The target was a cystatin domain-containing protein from asterid plants, and its sequence here may represent a single domain.

Target sequence: MSLPIKNVSAPEVIETAQFAVAEHNKKADSTLKFRSVVRGEYQVVAGMNYRLIIAAKDGGIAGKFEAVVYARPWAHYKRLTSFTKV

Starting binder, a 118-residue nanobody: QVKLEESGGGLVQAGGSLRLSCAASGRTDDIVRIGWFRQTPGKERELVAAIILITGIIHYADSVKGRFTISRDNAKSTVYLQMNSLKPEDTAVYYCAALDDVDPRFYWGPGTQVTVSS

Structure prediction before any mutation:
């Protein structure tokens, strides 16, 4: 069951989105530039699953991307599960 | 903004029982998950048990299933962990943790020591 993120500018949300873009850039040899989180939701499990719609620029061209990130914030652990242009 | 206070920790022999309490105060209206983590020195905190408050869904770590029971007082912002059939491996600092859905972020209590002797 997923819950909507009420504050997309919260530090934990921004940090998670920045991680997602950085991890995608590393894996795909890409140079996306993070701009903001448009909207998102999270699911409470043993940690947290985030599903974020991220605004980012690809070579100056604005785009939106869906990122899924698993996080255990207390352990400083994050893993990018998927990243797709939408 | 959310304050958590644990109680009920202590020293107990293997096979014994303890009941931990966690009182939540402050801005509790937006708490969506509350439960218990534990930590031994040199290891990361691990989930023991948690309640998703909207759905009532309960999660337990495999290592405590059948021995520990999490419950909540319906009239109060208090969560309990009944720990039965305790083993020396259960020795840890036990933390109450709450997740709010506004920023979302975890709030933590100061922790209570549980020590299980053989």
């Amino acid at each position: 069951m997923s819950l909507p993120i009420k504050n997309v500018s919260a530090p934990e949300v921004i940090e998670t989105a920045q991680f997602a873009v950085a991890e995608h850039n590393k894996k795909a040899d890409s140079t996306l530039k993070f701009r903001s989180v448009v909207r998102g939701e999270y699911q409470v499990v043993a940690g947290m699953n985030y599903r974020l719609i991220i605004a980012a620029k690809d070579g100056g061209i604005a785009g939106k991307f869906e990122a899924v990130v698993y996080a255990r914030p207390w352990a400083h652990y994050k893993r990018l599960t998927s990243f797709t242009k939408v | 903004q959310v304050k958590l206070e644990e109680s009920g920790g202590g020293l107990v022999q293997a096979g014994g029982s303890l009941r931990l309490s966690c009182a939540a105060s402050g801005r509790t209206d937006d708490i969506v998950r509350i439960g218990w983590f534990r930590q031994t020195p040199g290891k990361e905190r691990e989930l023991v048990a948690a309640i998703i408050l909207i759905t009532g869904i309960i999660h337990y770590a495999d290592s405590v299933k059948g021995r520990f029971t999490i419950s909540r007082d319906n009239a109060k912002s208090t969560v309990y962990l009944q720990m039965n059939s305790l083993k020396p491996e259960d020795t840890a600092v036990y933390y109450c943790a709450a997740l709010d859905d506004v920023d979302p972020r975890f709030y933590w209590g100061p922790g209570t020591q549980v020590t299980v002797s053989s």

The site on the target spanned helix residues E12 and V13, strand residues including Y42, V44, M48 and Y50, and loops bearing K6, A46 and W74. Numbering runs sequentially along each chain and follows no antibody scheme. All structures and binding effects were computed rather than measured.

Each design made one substitution in the parent sequence, the best binder up to that point. CDR1, CDR2 and CDR3 are the nanobody's binding loops.

## Design 1: T55S

Under T55S, predicted binding to the target was essentially unaffected. This CDR2 substitution kept a hydroxyl and removed a methyl group. Neither version could be placed reliably on the target, so contacts offered no explanation, and T55 stayed.

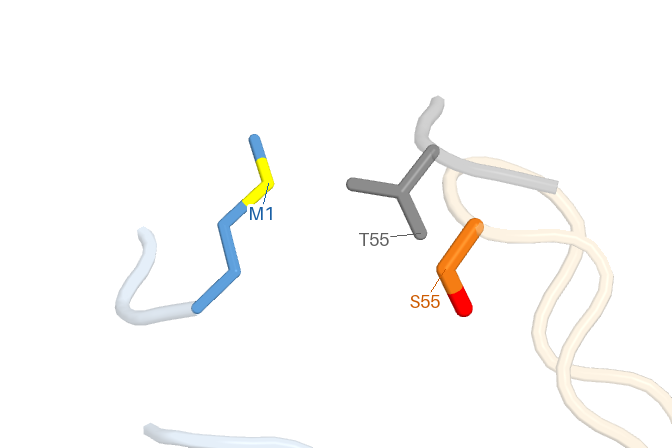
T55S is shown with target M1, with the old side chain gray, the new one orange and the target blue. Throughout, dashed lines are the polar contacts of just the one model drawn; the description keeps to bonds found in a majority of the models.

## Design 2: D101E

The predicted binding outcome for D101E, compared with the parent sequence, was a loss. Glutamate preserved the negative charge in CDR3 but extended it by one carbon. Length may have mattered, although both binding modes were uncertain.

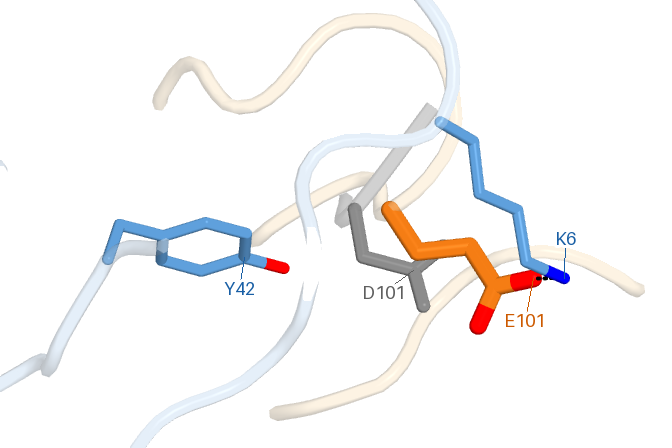
D101E is shown with target K6 and Y42.

## Design 3: V32S

For V32S, the computed verdict was an impaired binder. Serine made this CDR1 position smaller and polar. The lost nonpolar surface was a possible cause, but there was no dependable complex to check.

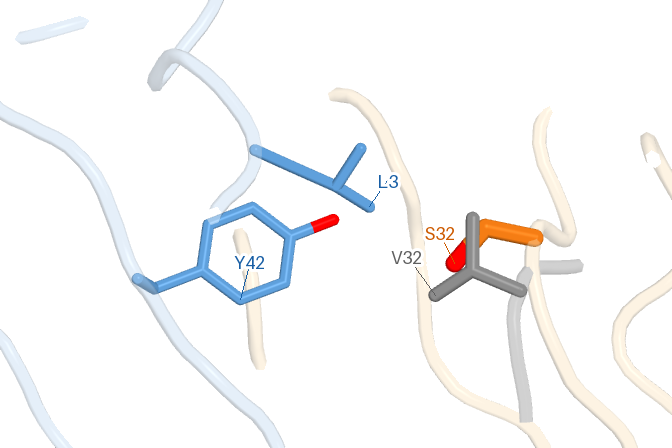
V32S is shown with target L3 and Y42.

## Design 4: V32I

For V32I, modelled binding held about steady. Isoleucine kept valine's branched, hydrophobic character, which may be why it was tolerated. The binder's placement remained unresolved, and V32 was retained.

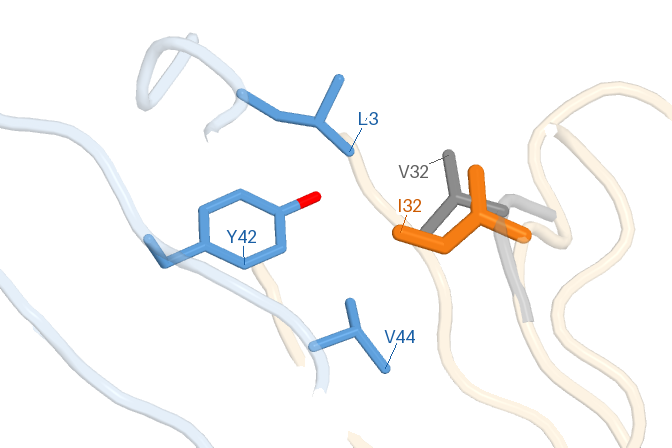
V32I is shown with target L3, Y42 and V44.

## Design 5: V32Y

The V32Y variant's predicted affinity declined relative to the parent sequence. Again no reliable complex emerged, but the substitutions at binder position 32 together suggested a preference for a medium-sized aliphatic side chain.

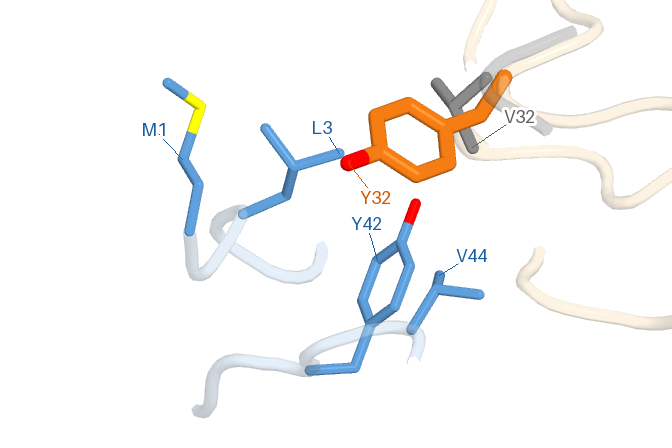
V32Y is shown with target M1, L3, Y42 and V44.

## Design 6: V102L

V102L was predicted to leave the nanobody better able to bind. A credible binding mode appeared for the first time, although the longer CDR3 side chain only grazed target K6 and N7. Such light contact did not explain the gain by itself. This design became the parent sequence.

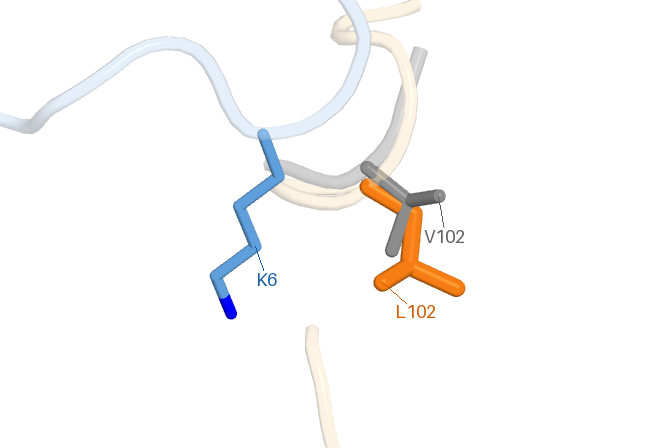
V102L is shown with target K6.

## Design 7: D101S

Under D101S, predicted binding was worse. In the parent sequence, binder D101 lay against target K6, formed a salt bridge with it and hydrogen-bonded to target Y42. With the short, neutral serine, the binding mode became uncertain again, suggesting that the carboxylate helped anchor CDR3.

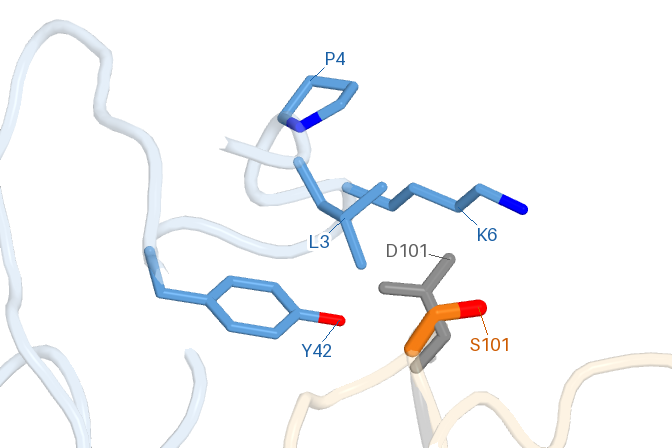
D101S is shown with target L3, P4, K6 and Y42.

## Design 8: P104L

The computed binding outcome for P104L was a large gain over the parent sequence. Proline in CDR3 had rested on target Y42, whereas leucine reached both I5 and Y42. A longer nonpolar side chain probably buried this hydrophobic surface better, and removing proline may also have freed the backbone.

The wider interface shifted too. Binder I54 gained packing with target L3, and binder D101 with target Y42. Binder V32 and F106 lost their packing with target L3 and M48, respectively, and binder D103 lost a hydrogen bond to target N7. P104L was carried forward.

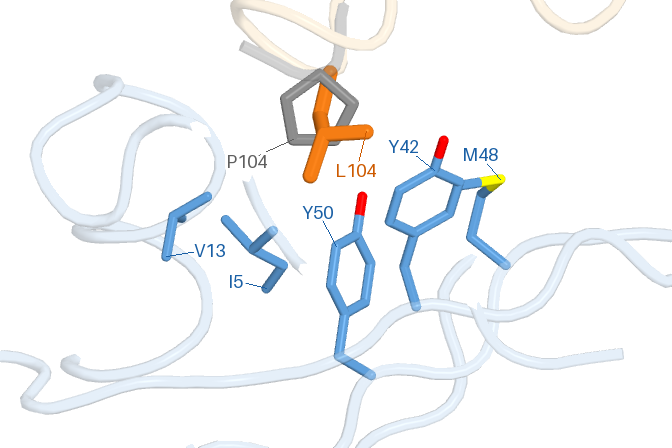
P104L is shown with target I5, V13, Y42, M48 and Y50.

## Design 9: F106P

For F106P, the predicted verdict was a roughly equivalent binder. The CDR3 phenylalanine had leaned on target P73 and W74, while proline made no lasting contact. Gains elsewhere may have compensated: binder R33 hydrogen-bonded to the target's V45 backbone, binder D103 did so to target N7, and binder I54 met target M1. The parent sequence kept F106.

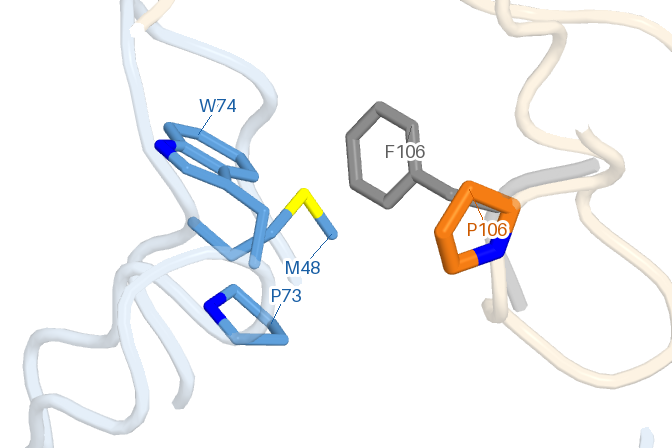
F106P is shown with target M48, P73 and W74.

## Design 10: L104F

For L104F, predicted binding was lower. Phenylalanine kept leucine's contacts with target I5 and Y42 and added E12, V13, M48 and Y50, so contacts alone did not explain the loss. The rigid ring may have fitted awkwardly, since touching more residues need not mean fitting them well.

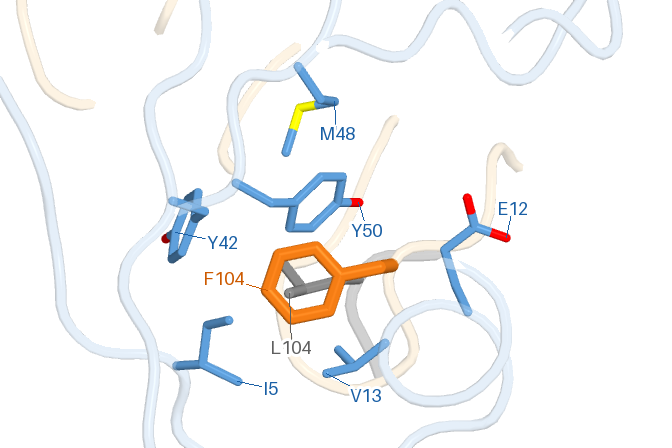
L104F is shown with target I5, E12, V13, Y42, M48 and Y50.

## Design 11: D101T

The D101T variant's computed affinity fell below that of the parent sequence. Threonine lost the salt bridge to target K6 and only brushed K6 and Y42, where aspartate had packed. Alongside the glutamate and serine results, this implied that both aspartate's charge and its length mattered.

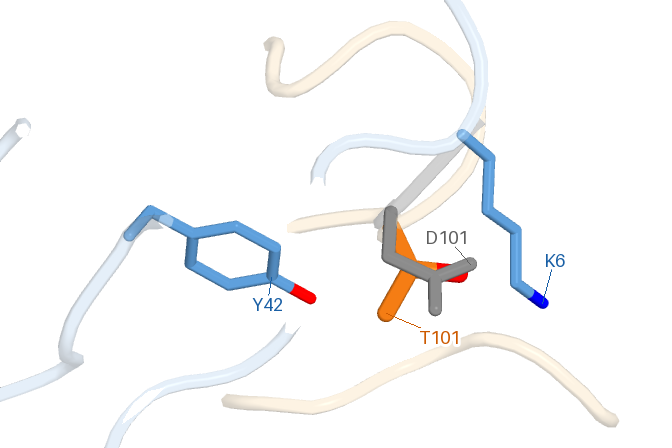
D101T is shown with target K6 and Y42.

## Design 12: R33L

R33L was predicted to leave the nanobody less able to bind. The CDR1 arginine had lain against target V44 and W74 and hydrogen-bonded to the A46 backbone. Leucine, shorter and without a side-chain donor, kept only V44. New packing between binder F106 and target M48 apparently did not make up the difference.

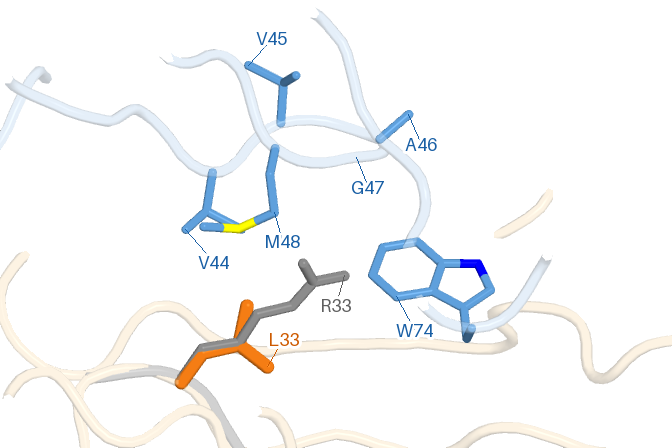
R33L is shown with target V44, V45, A46, G47, M48 and W74.

## Design 13: D103F

Under D103F, modelled binding was worse. The CDR3 aspartate had only skimmed target A10 and E12, and phenylalanine was similarly loose against those residues and N7. The contacts gave no clear cause, though a hydrophobic ring left unburied could have been costly.

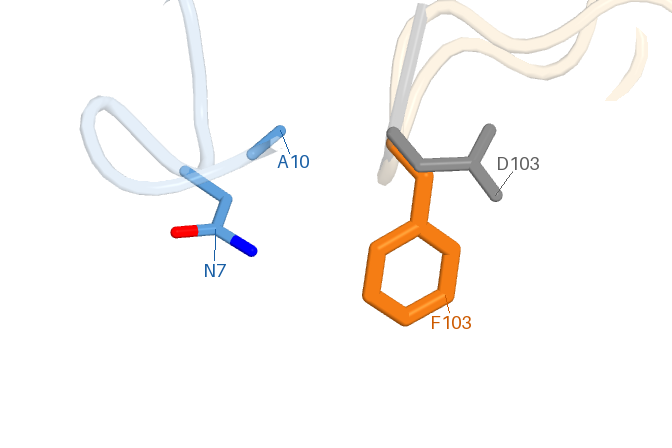
D103F is shown with target N7 and A10.

## Design 14: D30K

The predicted binding outcome for D30K, against the parent sequence, was a wash. It replaced a CDR1 salt bridge to target K6 with a nearby like charge, and binder D101 lost its packing with target Y42. The contacts did not explain this tolerance, though a solvent-exposed salt bridge often contributes little. D30 stayed.

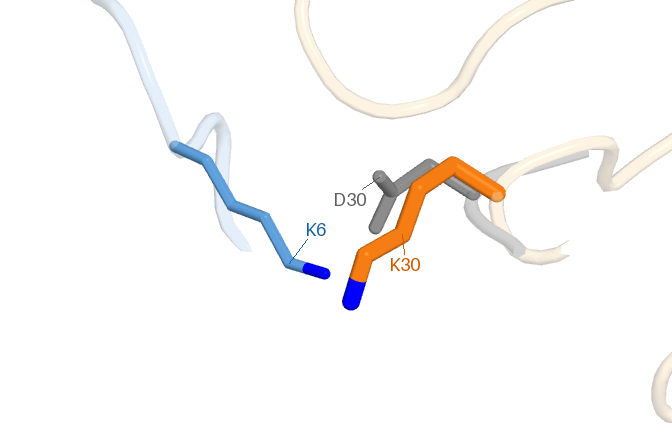
D30K is shown with target K6.

## Design 15: L104S

For L104S, the computed verdict was a severely impaired binder. Leucine's packing against target I5 and Y42 gave way to glancing contacts with I5, E12, V13, Y42 and Y50. Although binder V32 regained target L3, serine was probably too small and polar for this largely hydrophobic patch.

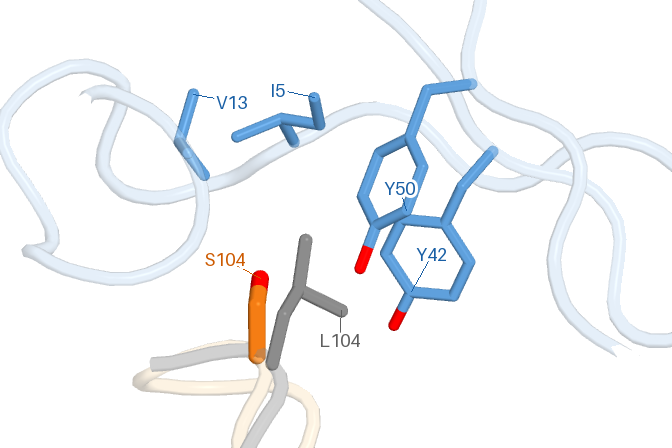
L104S is shown with target I5, V13, Y42 and Y50.

## Design 16: F106Y

For F106Y, predicted binding was much higher. Phenylalanine had contacted target P73 and W74, while tyrosine settled against M48 and W74. Binder R33 gained a hydrogen bond to the target's V45 backbone. In the binder's framework, E44 hydrogen-bonded to target H76 and L47 met target W74, while binder I54 in CDR2 lost target L3.

No hydrogen bond from the added hydroxyl to the target was evident, so the benefit may have come from reseating the wider interface. F106Y joined the parent sequence.

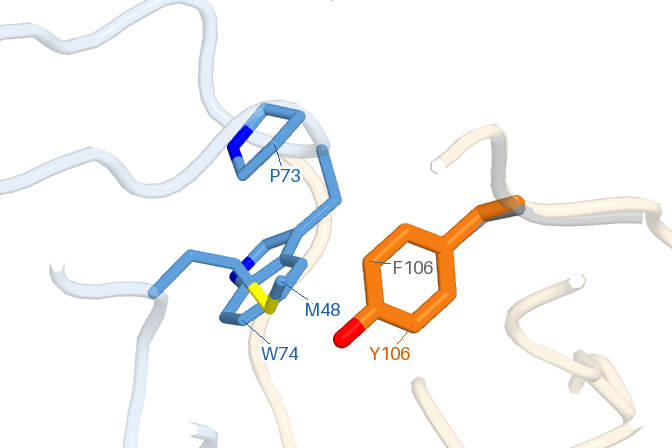
F106Y is shown with target M48, P73 and W74.

## Design 17: L104M

The L104M variant's predicted affinity improved over the parent sequence. Leucine had by then packed against target I5, E12 and Y42. Methionine gave up I5, kept the others and added target V13 and Y50, while binder I54 gained target M1. Its flexible, unbranched chain may have followed this surface better than leucine or a rigid ring could. L104M was kept.

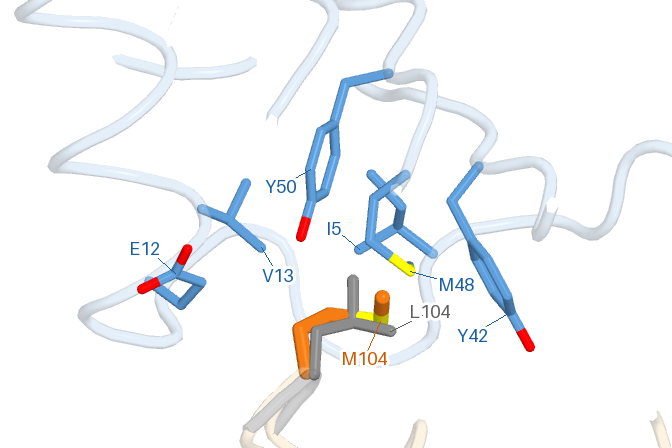
L104M is shown with target I5, E12, V13, Y42, M48 and Y50.

## The final design and the target's preferences

The best design was V102L/P104M/F106Y relative to the start. It had far better predicted binding and a confidently modelled interface.

Final sequence: QVKLEESGGGLVQAGGSLRLSCAASGRTDDIVRIGWFRQTPGKERELVAAIILITGIIHYADSVKGRFTISRDNAKSTVYLQMNSLKPEDTAVYYCAALDDLDMRYYWGPGTQVTVSS

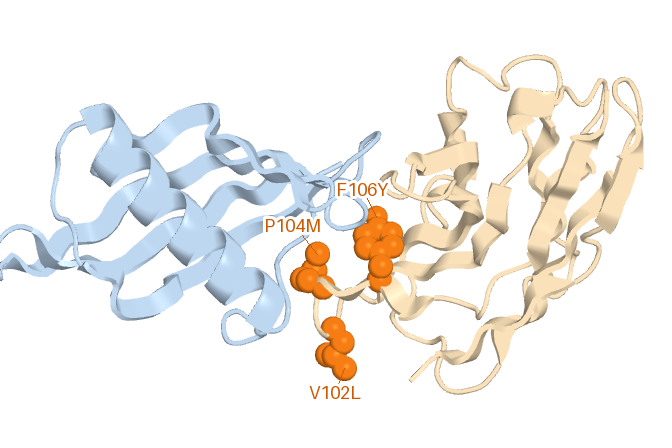
The final complex is shown with the target pale blue, the binder pale orange and the substituted side chains as orange spheres.

The predictions favored an interface led by CDR3. They preferred a flexible hydrophobic residue at binder position 104, ideally methionine, against target E12, V13, Y42 and Y50, and tyrosine at 106, which in the final model lay against target M48, P73 and W74. They also favored aspartate at 101 for target K6 and Y42, leucine at 102 beside target K6, and arginine at 33 to reach the target backbone at V45 and A46. Binder framework residues F37, R45 and W108 packed around target W74, though they were never varied.

The predictions disfavored serine, proline or phenylalanine at binder position 104, a longer or neutral residue at 101, leucine at 33 and phenylalanine at 103. In the starting binder, they also disfavored a small polar or large aromatic side chain at 32.